Scientist: The target is a bacterial transcriptional activator domain-containing protein from Pseudonocardiaceae, possibly a single domain of it: MLFRVLGPLEVVHLDGRKADVPAGAPEHVLLALSLRPNAWVSADSLAEAVWPDRTSTCPAEELWPYVHDLCRRTPLFGETSARIEGMGGRYRLNIGEGELDSVVFEQLVHEGRALLPTDPESAARCFRAAADLWRGAPFALLNTYHSRAEADRLTRLRWAALDHLVDALMAMDQTAGSVTLLQALTAEDPKRQRTWVRLVDVLTHAGRPLEAAAASRKAAREVGAPMPWDAR

The starting nanobody, numbered sequentially along its chain, is: QVQLQESGGGLVQAGGSLRLSCAASGYTFSIYFMGWYRQAPGKEREFVAAIFLSGSTNYADSVKGRFTISRDNAKNTVYLQMNSLKPEDTAVYYCAAFYDDDSDRQYWGQGTQVTVSS

A model of the two together, with the target as the first chain:
Amino acid sequence: MLFRVLGPLEVVHLDGRKADVPAGAPEHVLLALSLRPNAWVSADSLAEAVWPDRTSTCPAEELWPYVHDLCRRTPLFGETSARIEGMGGRYRLNIGEGELDSVVFEQLVHEGRALLPTDPESAARCFRAAADLWRGAPFALLNTYHSRAEADRLTRLRWAALDHLVDALMAMDQTAGSVTLLQALTAEDPKRQRTWVRLVDVLTHAGRPLEAAAASRKAAREVGAPMPWDAR
Amino acid sequence: QVQLQESGGGLVQAGGSLRLSCAASGYTFSIYFMGWYRQAPGKEREFVAAIFLSGSTNYADSVKGRFTISRDNAKNTVYLQMNSLKPEDTAVYYCAAFYDDDSDRQYWGQGTQVTVSS
């Protein structure tokens, strides 16, 4: 079973079928449990994740039917054992090794970082695999402090992994591939100054000074601030 | 916390040489750009030289051919070799480092005085 939260929520069975996760409150409950895998989450905390904007009471009693329905839908995930456990007004999503893409992503980034000084080819494969897990913004349907903080943390780590991928490519003297990747990254976030600095650096290193100068001028326009070498 | 410490400044006669050093210490982020800037009395700070992560270098026109920037990655230290010094090179020289965080923060040293007498 693979739970995918680096983008729109998906649950993929061992046989490759996608589980039919009901939209609305059930989807929000599953995302909220996935935010704290293998941890007990109170019904009140789940209710805040599912209905953060309620002005009247949104007691745990209103949440109970949706959580109970998800617990009864264990066969929906193709499991013969309980995937979601309930005890004492708390709920837990049981996640095994390799079953949550956000955890796999972090493991790949850490593995790639450890390999980078001595084995840049293997490091590049780790960072590429980590980046390839991403399909969109994580936990986008949730609007709690914790969900926003976790999404921001994962997003920053994604950009770090992409920067490390460039480092690995350059360590392997793959300059053309590095330029292509950096150009795509500047298109994705034109406001990120460090991506432009890296692009200018790699173009200069490759003996492409006219392109480096053009990239430098475009970077100043897109970022809205002078580049470090523009004396101010 | 990152700290930048410059050294090697002083008084020198025109035509002489100095070597500035800048050591980065503390928590070290991924530094993608290190460089030297200078500020003469009554003037705005200006770019002098930089070294990129790849080892590529960039120089202000006023110092090309006279100044050489280099880096020791093992020591997180950047050097500025200044040859054929002129009175116009008199300034406080600042080391700067740009590192990989969400704020694009710049770290600056305290500066070292270089005085070139005629």

Colleague: All structures and outcomes here are model predictions, so experiments might show something different.

Scientist: What happens with Phe52Asn and Asp104Gln in the binder?

Colleague: Phe52 in CDR2 rests against target Val197, Asp201 and Trp229, while Asp104 in CDR3 forms a salt bridge with target Arg194. The variant ranks lower than the start and has no reliable pose. Losing either the aromatic packing or the charge pair could be responsible.

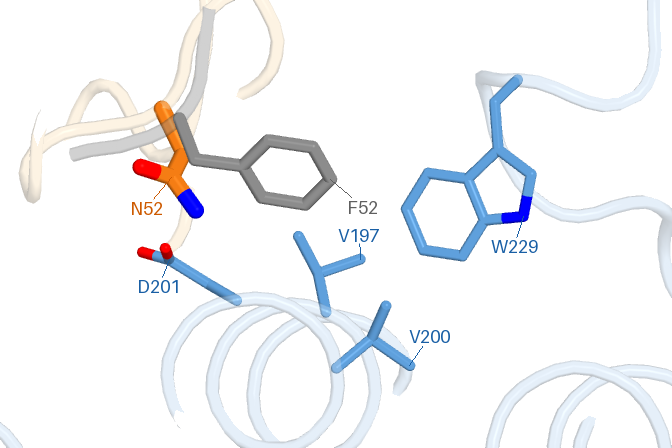
Phe52Asn overlaid on the earlier pose, with the old side chain gray, the new one orange, and target Val197, Asp201 and Trp229 blue. Dashes in these pictures mark polar contacts in a single prediction; the description keeps to bonds found in a majority of the models.

Scientist: And Ser56Phe, in CDR2?

Colleague: Ser56 lies against target Thr204. Predicted binding is reduced, and the binder's placement becomes uncertain. Perhaps the ring needs too much room.

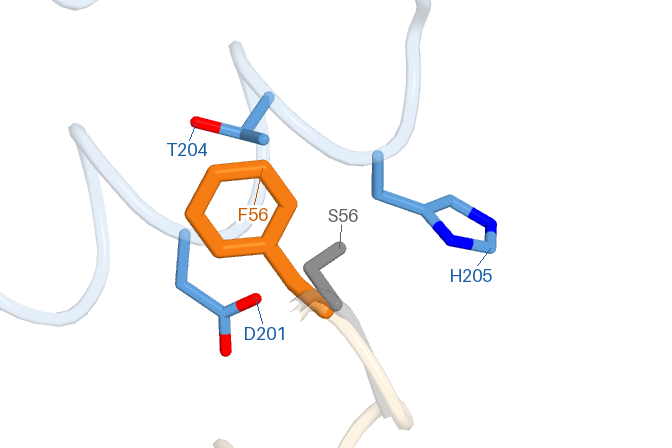
Ser56Phe overlaid on the earlier pose, beside target Asp201, Thr204 and His205.

Scientist: What about Ser54Asp?

Colleague: Ser54 touches target His205 and hydrogen-bonds to target Asp201 through both backbone and side chain. This step comes out behind in the prediction, without a dependable pose. A carboxylate beside Asp201 would probably be repelled.

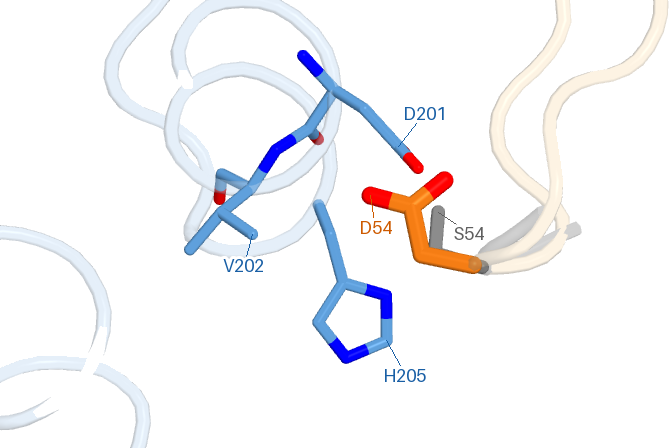
Ser54Asp overlaid on the earlier pose, near target Asp201 and His205.

Scientist: How does the neighbouring Leu53Lys fare?

Colleague: Leu53 hydrogen-bonds to target Asp201 through its backbone. The modelled interaction gets stronger, making this the incumbent, the design that later steps build on. Lysine keeps that bond and adds a salt bridge to target Asp167. This apparently outweighs two like-charge pairings: Lys53 near target Arg198, and binder Asp100 near Asp167.

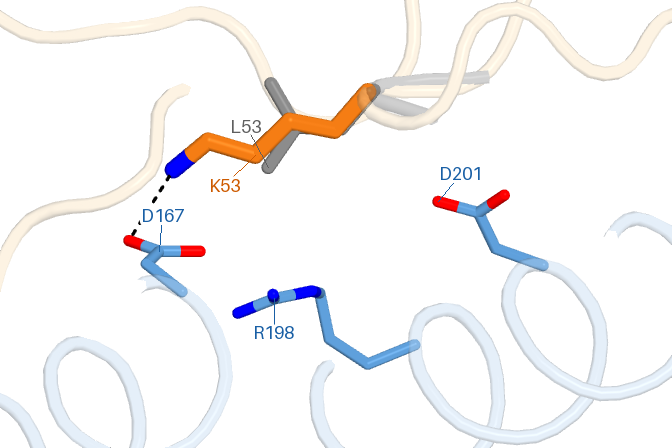
Leu53Lys with target Asp167, Arg198 and Asp201.

Scientist: With Lys53 in place, what does Ser54Asp do?

Colleague: Ser54 still bonds to target Asp201 and touches His205. The variant ranks far lower and cannot be placed reliably. The adjacent lysine does not seem to offset the likely repulsion between acids.

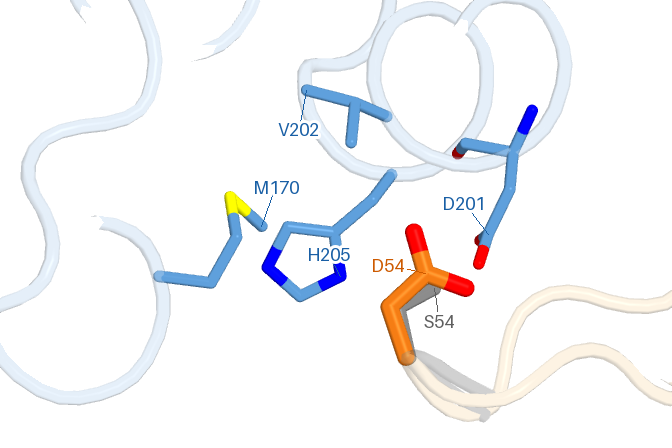
Ser54Asp overlaid on the earlier pose, near target Met170, Asp201 and His205.

Scientist: And Phe29Ser together with Ser56Arg?

Colleague: Phe29 in CDR1 has no consistent target contact, while Ser56 meets target Thr204 and here hydrogen-bonds to the backbone of His205. Predicted binding is greatly reduced. No trustworthy pose emerges, and this step cannot separate the replacements.

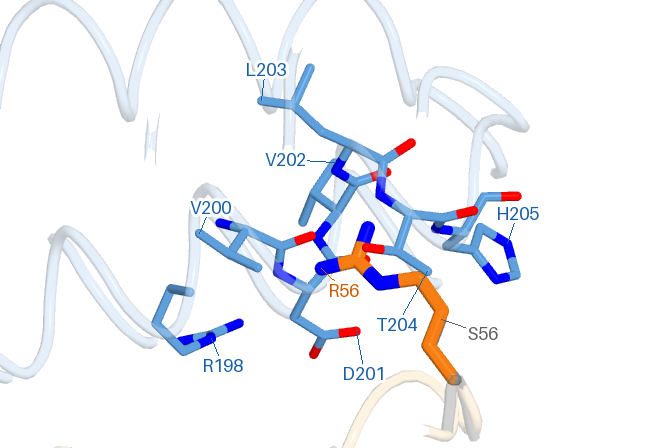
Ser56Arg overlaid on the earlier pose, near target Asp201, Thr204 and His205.

Scientist: What comes of Ser103Thr, in CDR3?

Colleague: Ser103 only grazes target Arg194. The replacement ranks higher and joins Lys53 in the incumbent. Threonine makes no lasting target contact, so the contacts do not explain the gain.

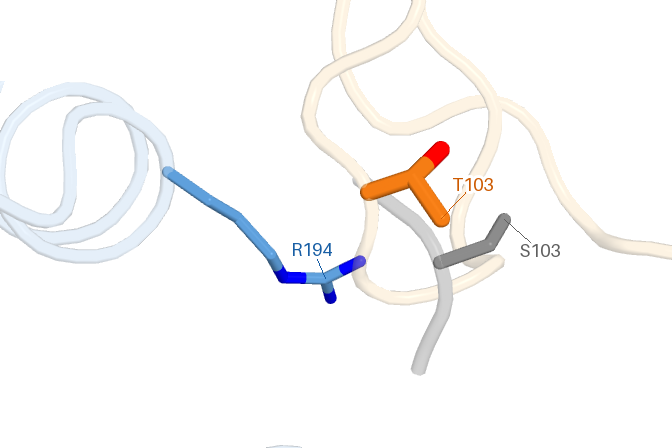
Ser103Thr with target Arg194.

Scientist: How about Ser56Leu?

Colleague: Ser56 still sits against target Thr204. The modelled interaction gets much weaker, with no clear pose. An aliphatic side chain seems no more welcome than an aromatic one.

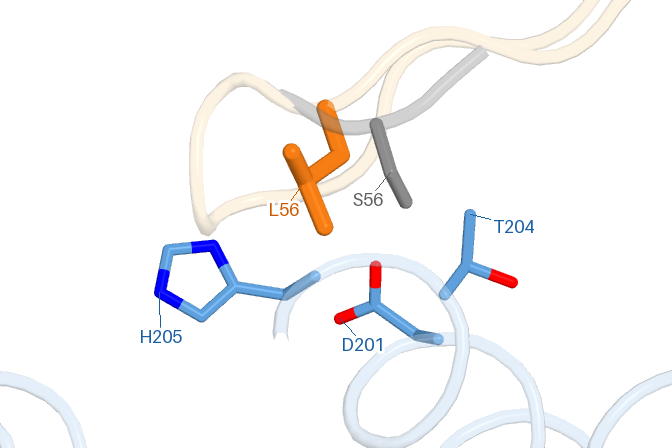
Ser56Leu with target Asp201, Thr204 and His205.

Scientist: And Ser56Arg on its own?

Colleague: Again the serine's contact is target Thr204. This variant falls far behind in the prediction, its placement unresolved. Arginine alone is therefore enough for a large loss, possibly through its bulk.

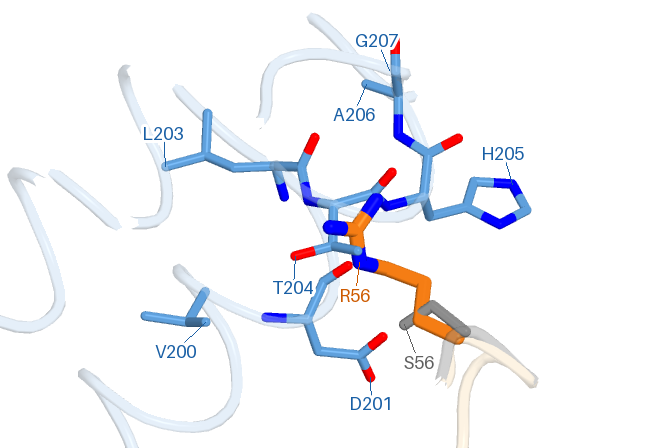
Ser56Arg overlaid on the earlier pose, near target Asp201, Thr204, His205 and Ala206.

Scientist: What does Ser54Thr give?

Colleague: Ser54 has its hydrogen bonds to target Asp201 and its contact with His205. Predicted binding is improved, and Thr54 enters the incumbent. It preserves those interactions and also packs against Asp201. Threonine retains a neutral hydroxyl, and its extra methyl probably makes the fit snugger.

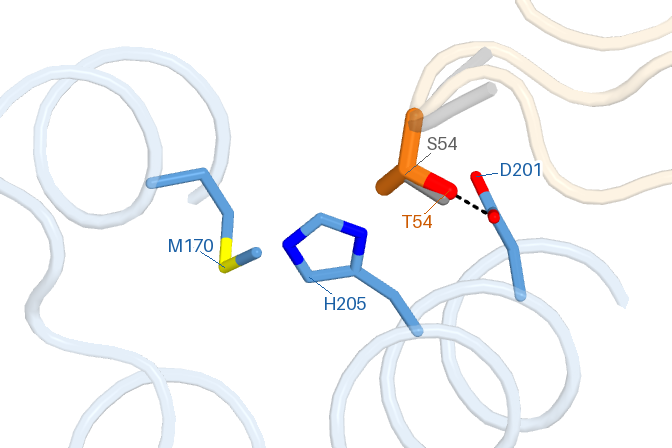
Ser54Thr with target Met170, Asp201 and His205.

Scientist: What about Asp102Glu and Arg105Glu, both in CDR3?

Colleague: Asp102 brushes target Arg156, Leu157 and Ala160, while Arg105 has no regular partner. Predicted binding is essentially unchanged, so the incumbent stays. Glu102 forms a salt bridge with target Arg113 and leans on Arg156, and Glu105 remains unengaged. Binder Tyr99, Asp100 and Asp104 gain contacts with target Arg194. These additions bring no evident net benefit.

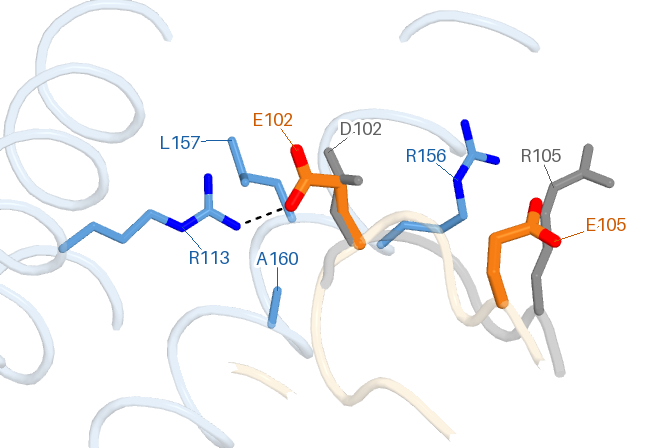
Asp102Glu and Arg105Glu with target Arg113, Arg156, Leu157 and Ala160.

Scientist: How does Ser56Glu do?

Colleague: It replaces the serine resting on target Thr204, and ranks far lower, with no credible pose. Aromatic, aliphatic, positive and negative side chains all lose here, which suggests size is the shared problem.

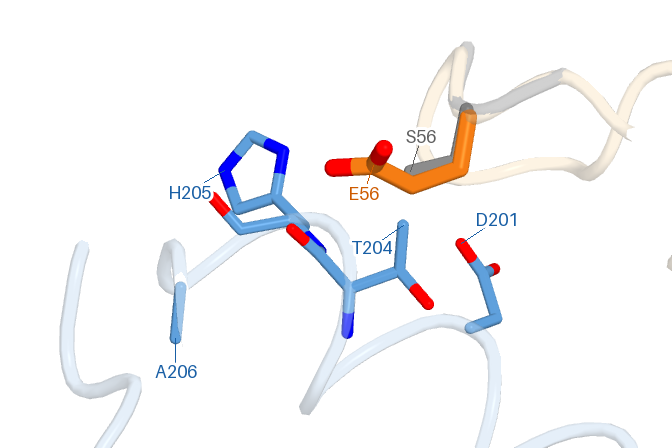
Ser56Glu overlaid on the earlier pose, near target Asp201, Thr204 and His205.

Scientist: And Phe29Ser paired with Asp102Glu?

Colleague: Phe29 now skims target Arg113, and Asp102 lightly meets target Arg156, Leu157 and Ala160. The pair ranks about level with the incumbent and is not kept. Ser29 finds no stable partner, while Glu102 again bridges to Arg113 and packs against Arg156. That bridge may barely repay the cost of shedding water from its charges.

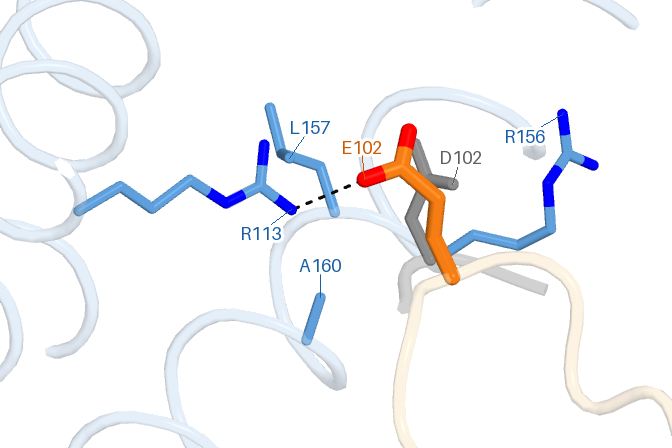
Asp102Glu with target Arg113, Arg156, Leu157 and Ala160.

Scientist: What about Phe29Ser with Gln106Leu?

Colleague: Both original residues make only glancing contact, Phe29 with target Arg113 and CDR3's Gln106 with target Gln193. The modelled interaction gets much weaker. Neither new residue engages the target steadily, and contacts shift elsewhere. Binder Tyr32 trades target Arg194 for Asp201, and binder Phe98 gains target Val197. Binder Phe33 loses target Trp229, and Lys53 loses its backbone bond to Asp201. That rearrangement may account for the drop.

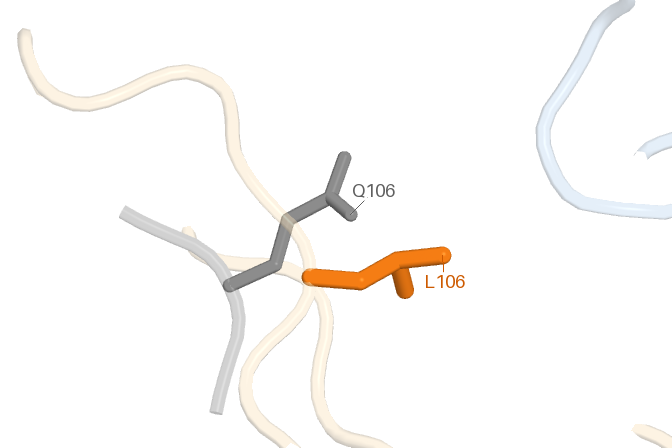
Gln106Leu, with the old binder overlaid on the new pose and no target residue close enough to draw.

Scientist: And Phe29Ser alone?

Colleague: Phe29 has just that faint contact with target Arg113. Predicted binding is about the same, and the incumbent stands. Ser29 has no persistent contact, while binder Ser56 gains a hydrogen bond to the backbone of target Asp201. This points to Gln106Leu, alone or in combination, as the source of the previous loss.

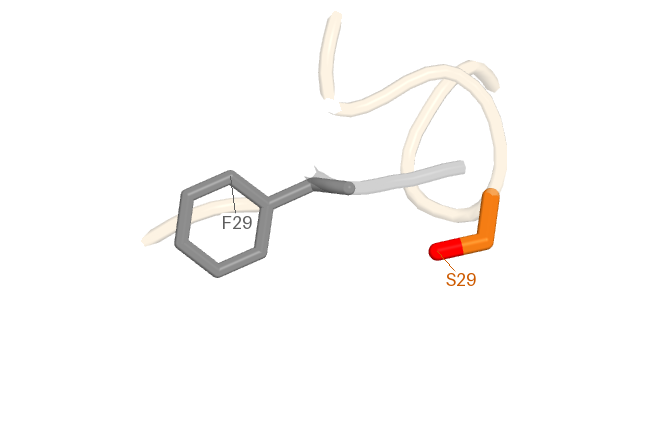
Phe29Ser, with the old binder overlaid on the new pose and no target residue close enough to draw.

Scientist: What happens with Tyr32Asp and Asp102Glu?

Colleague: Tyr32 in CDR1 lies against target Arg194, Val197 and Arg198, while Asp102 grazes target Arg156, Leu157 and Ala160. The pair comes out ahead in the prediction, and both enter the incumbent. Asp32 still packs against Arg194 and Arg198 and adds a salt bridge to Arg194, whereas Glu102 merely brushes Arg156. Binder Tyr99 now hydrogen-bonds to target Gln193 and rests on Arg194 and Val197, and binder Asp100 no longer crowds target Asp167. An acid plausibly suits this arginine-rich patch, although neither replacement is tested alone.

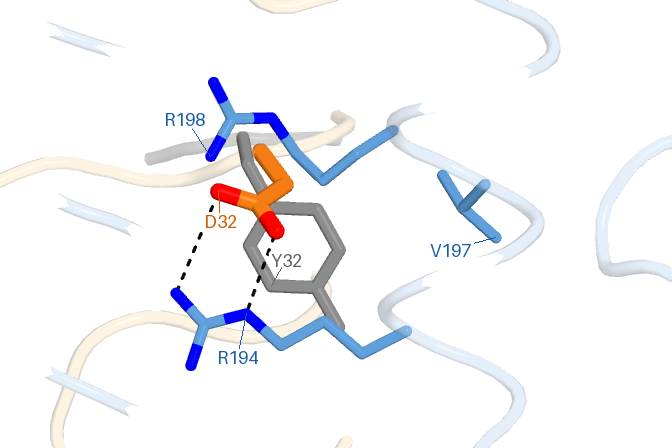
Tyr32Asp with target Arg194, Val197 and Arg198.

Scientist: And Thr54Ser with Tyr99Arg?

Colleague: Thr54 engages target Asp201 and His205, and Tyr99 in CDR3 engages target Gln193, Arg194 and Val197. Predicted binding is sharply reduced, with no reliable pose. Serine gives up the methyl, and arginine may be repelled by Arg194, but their shares of the loss are unknown.

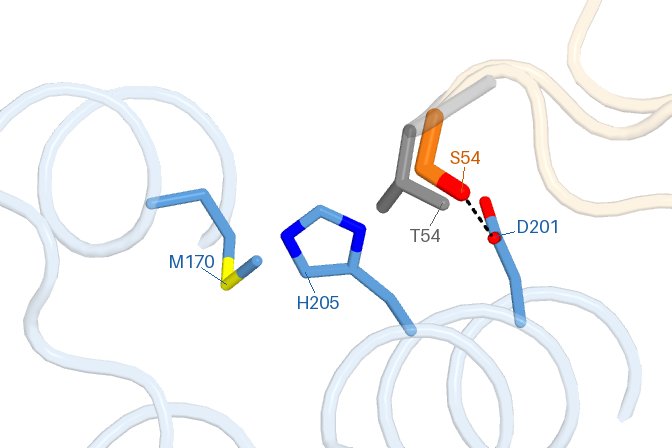
Thr54Ser overlaid on the earlier pose, near target Met170, Asp201 and His205.

Scientist: Which design is best overall?

Colleague: The one carrying Tyr32Asp, Leu53Lys, Ser54Thr, Asp102Glu and Ser103Thr. It ranks far higher than the start, and its interface is predicted with confidence. Its sequence is: QVQLQESGGGLVQAGGSLRLSCAASGYTFSIDFMGWYRQAPGKEREFVAAIFKTGSTNYADSVKGRFTISRDNAKNTVYLQMNSLKPEDTAVYYCAAFYDDETDRQYWGQGTQVTVSS

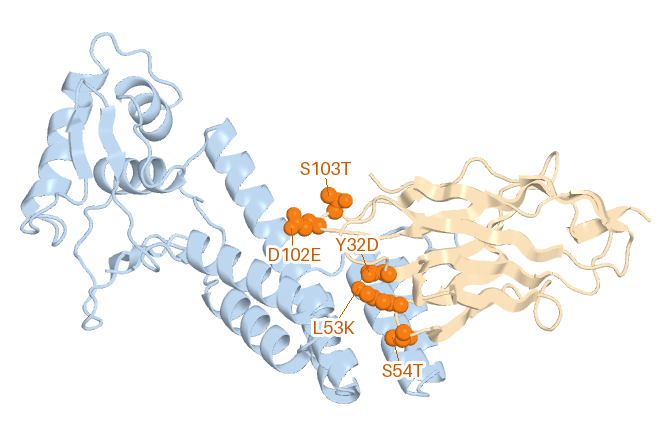
The final complex, with the target pale blue, the binder pale orange and side chains that differ from the start as orange spheres.

Scientist: So what does this target want from a binder?

Colleague: The predictions favor locally matched charges: binder Lys53 facing target Asp167, and acids at binder positions 32 and 104 around target Arg194, with Asp104 also reaching Arg192. They favor a neutral hydroxyl at binder position 54, preferably threonine, for target Asp201, and a small serine at 56 beside target Thr204.

Aromatic residues supply much of the modelled packing. Binder Phe33, Phe47, Phe52, Phe98 and Tyr99 together cover target Val197, Pro228 and Trp229, and binder Tyr37 hydrogen-bonds to the Pro228 backbone, though none is probed individually.

The predictions argue against aspartate at 54 and larger side chains at 56. More tentatively, they disfavor leucine at 106, arginine at 99, and giving up Phe52 and Asp104 together.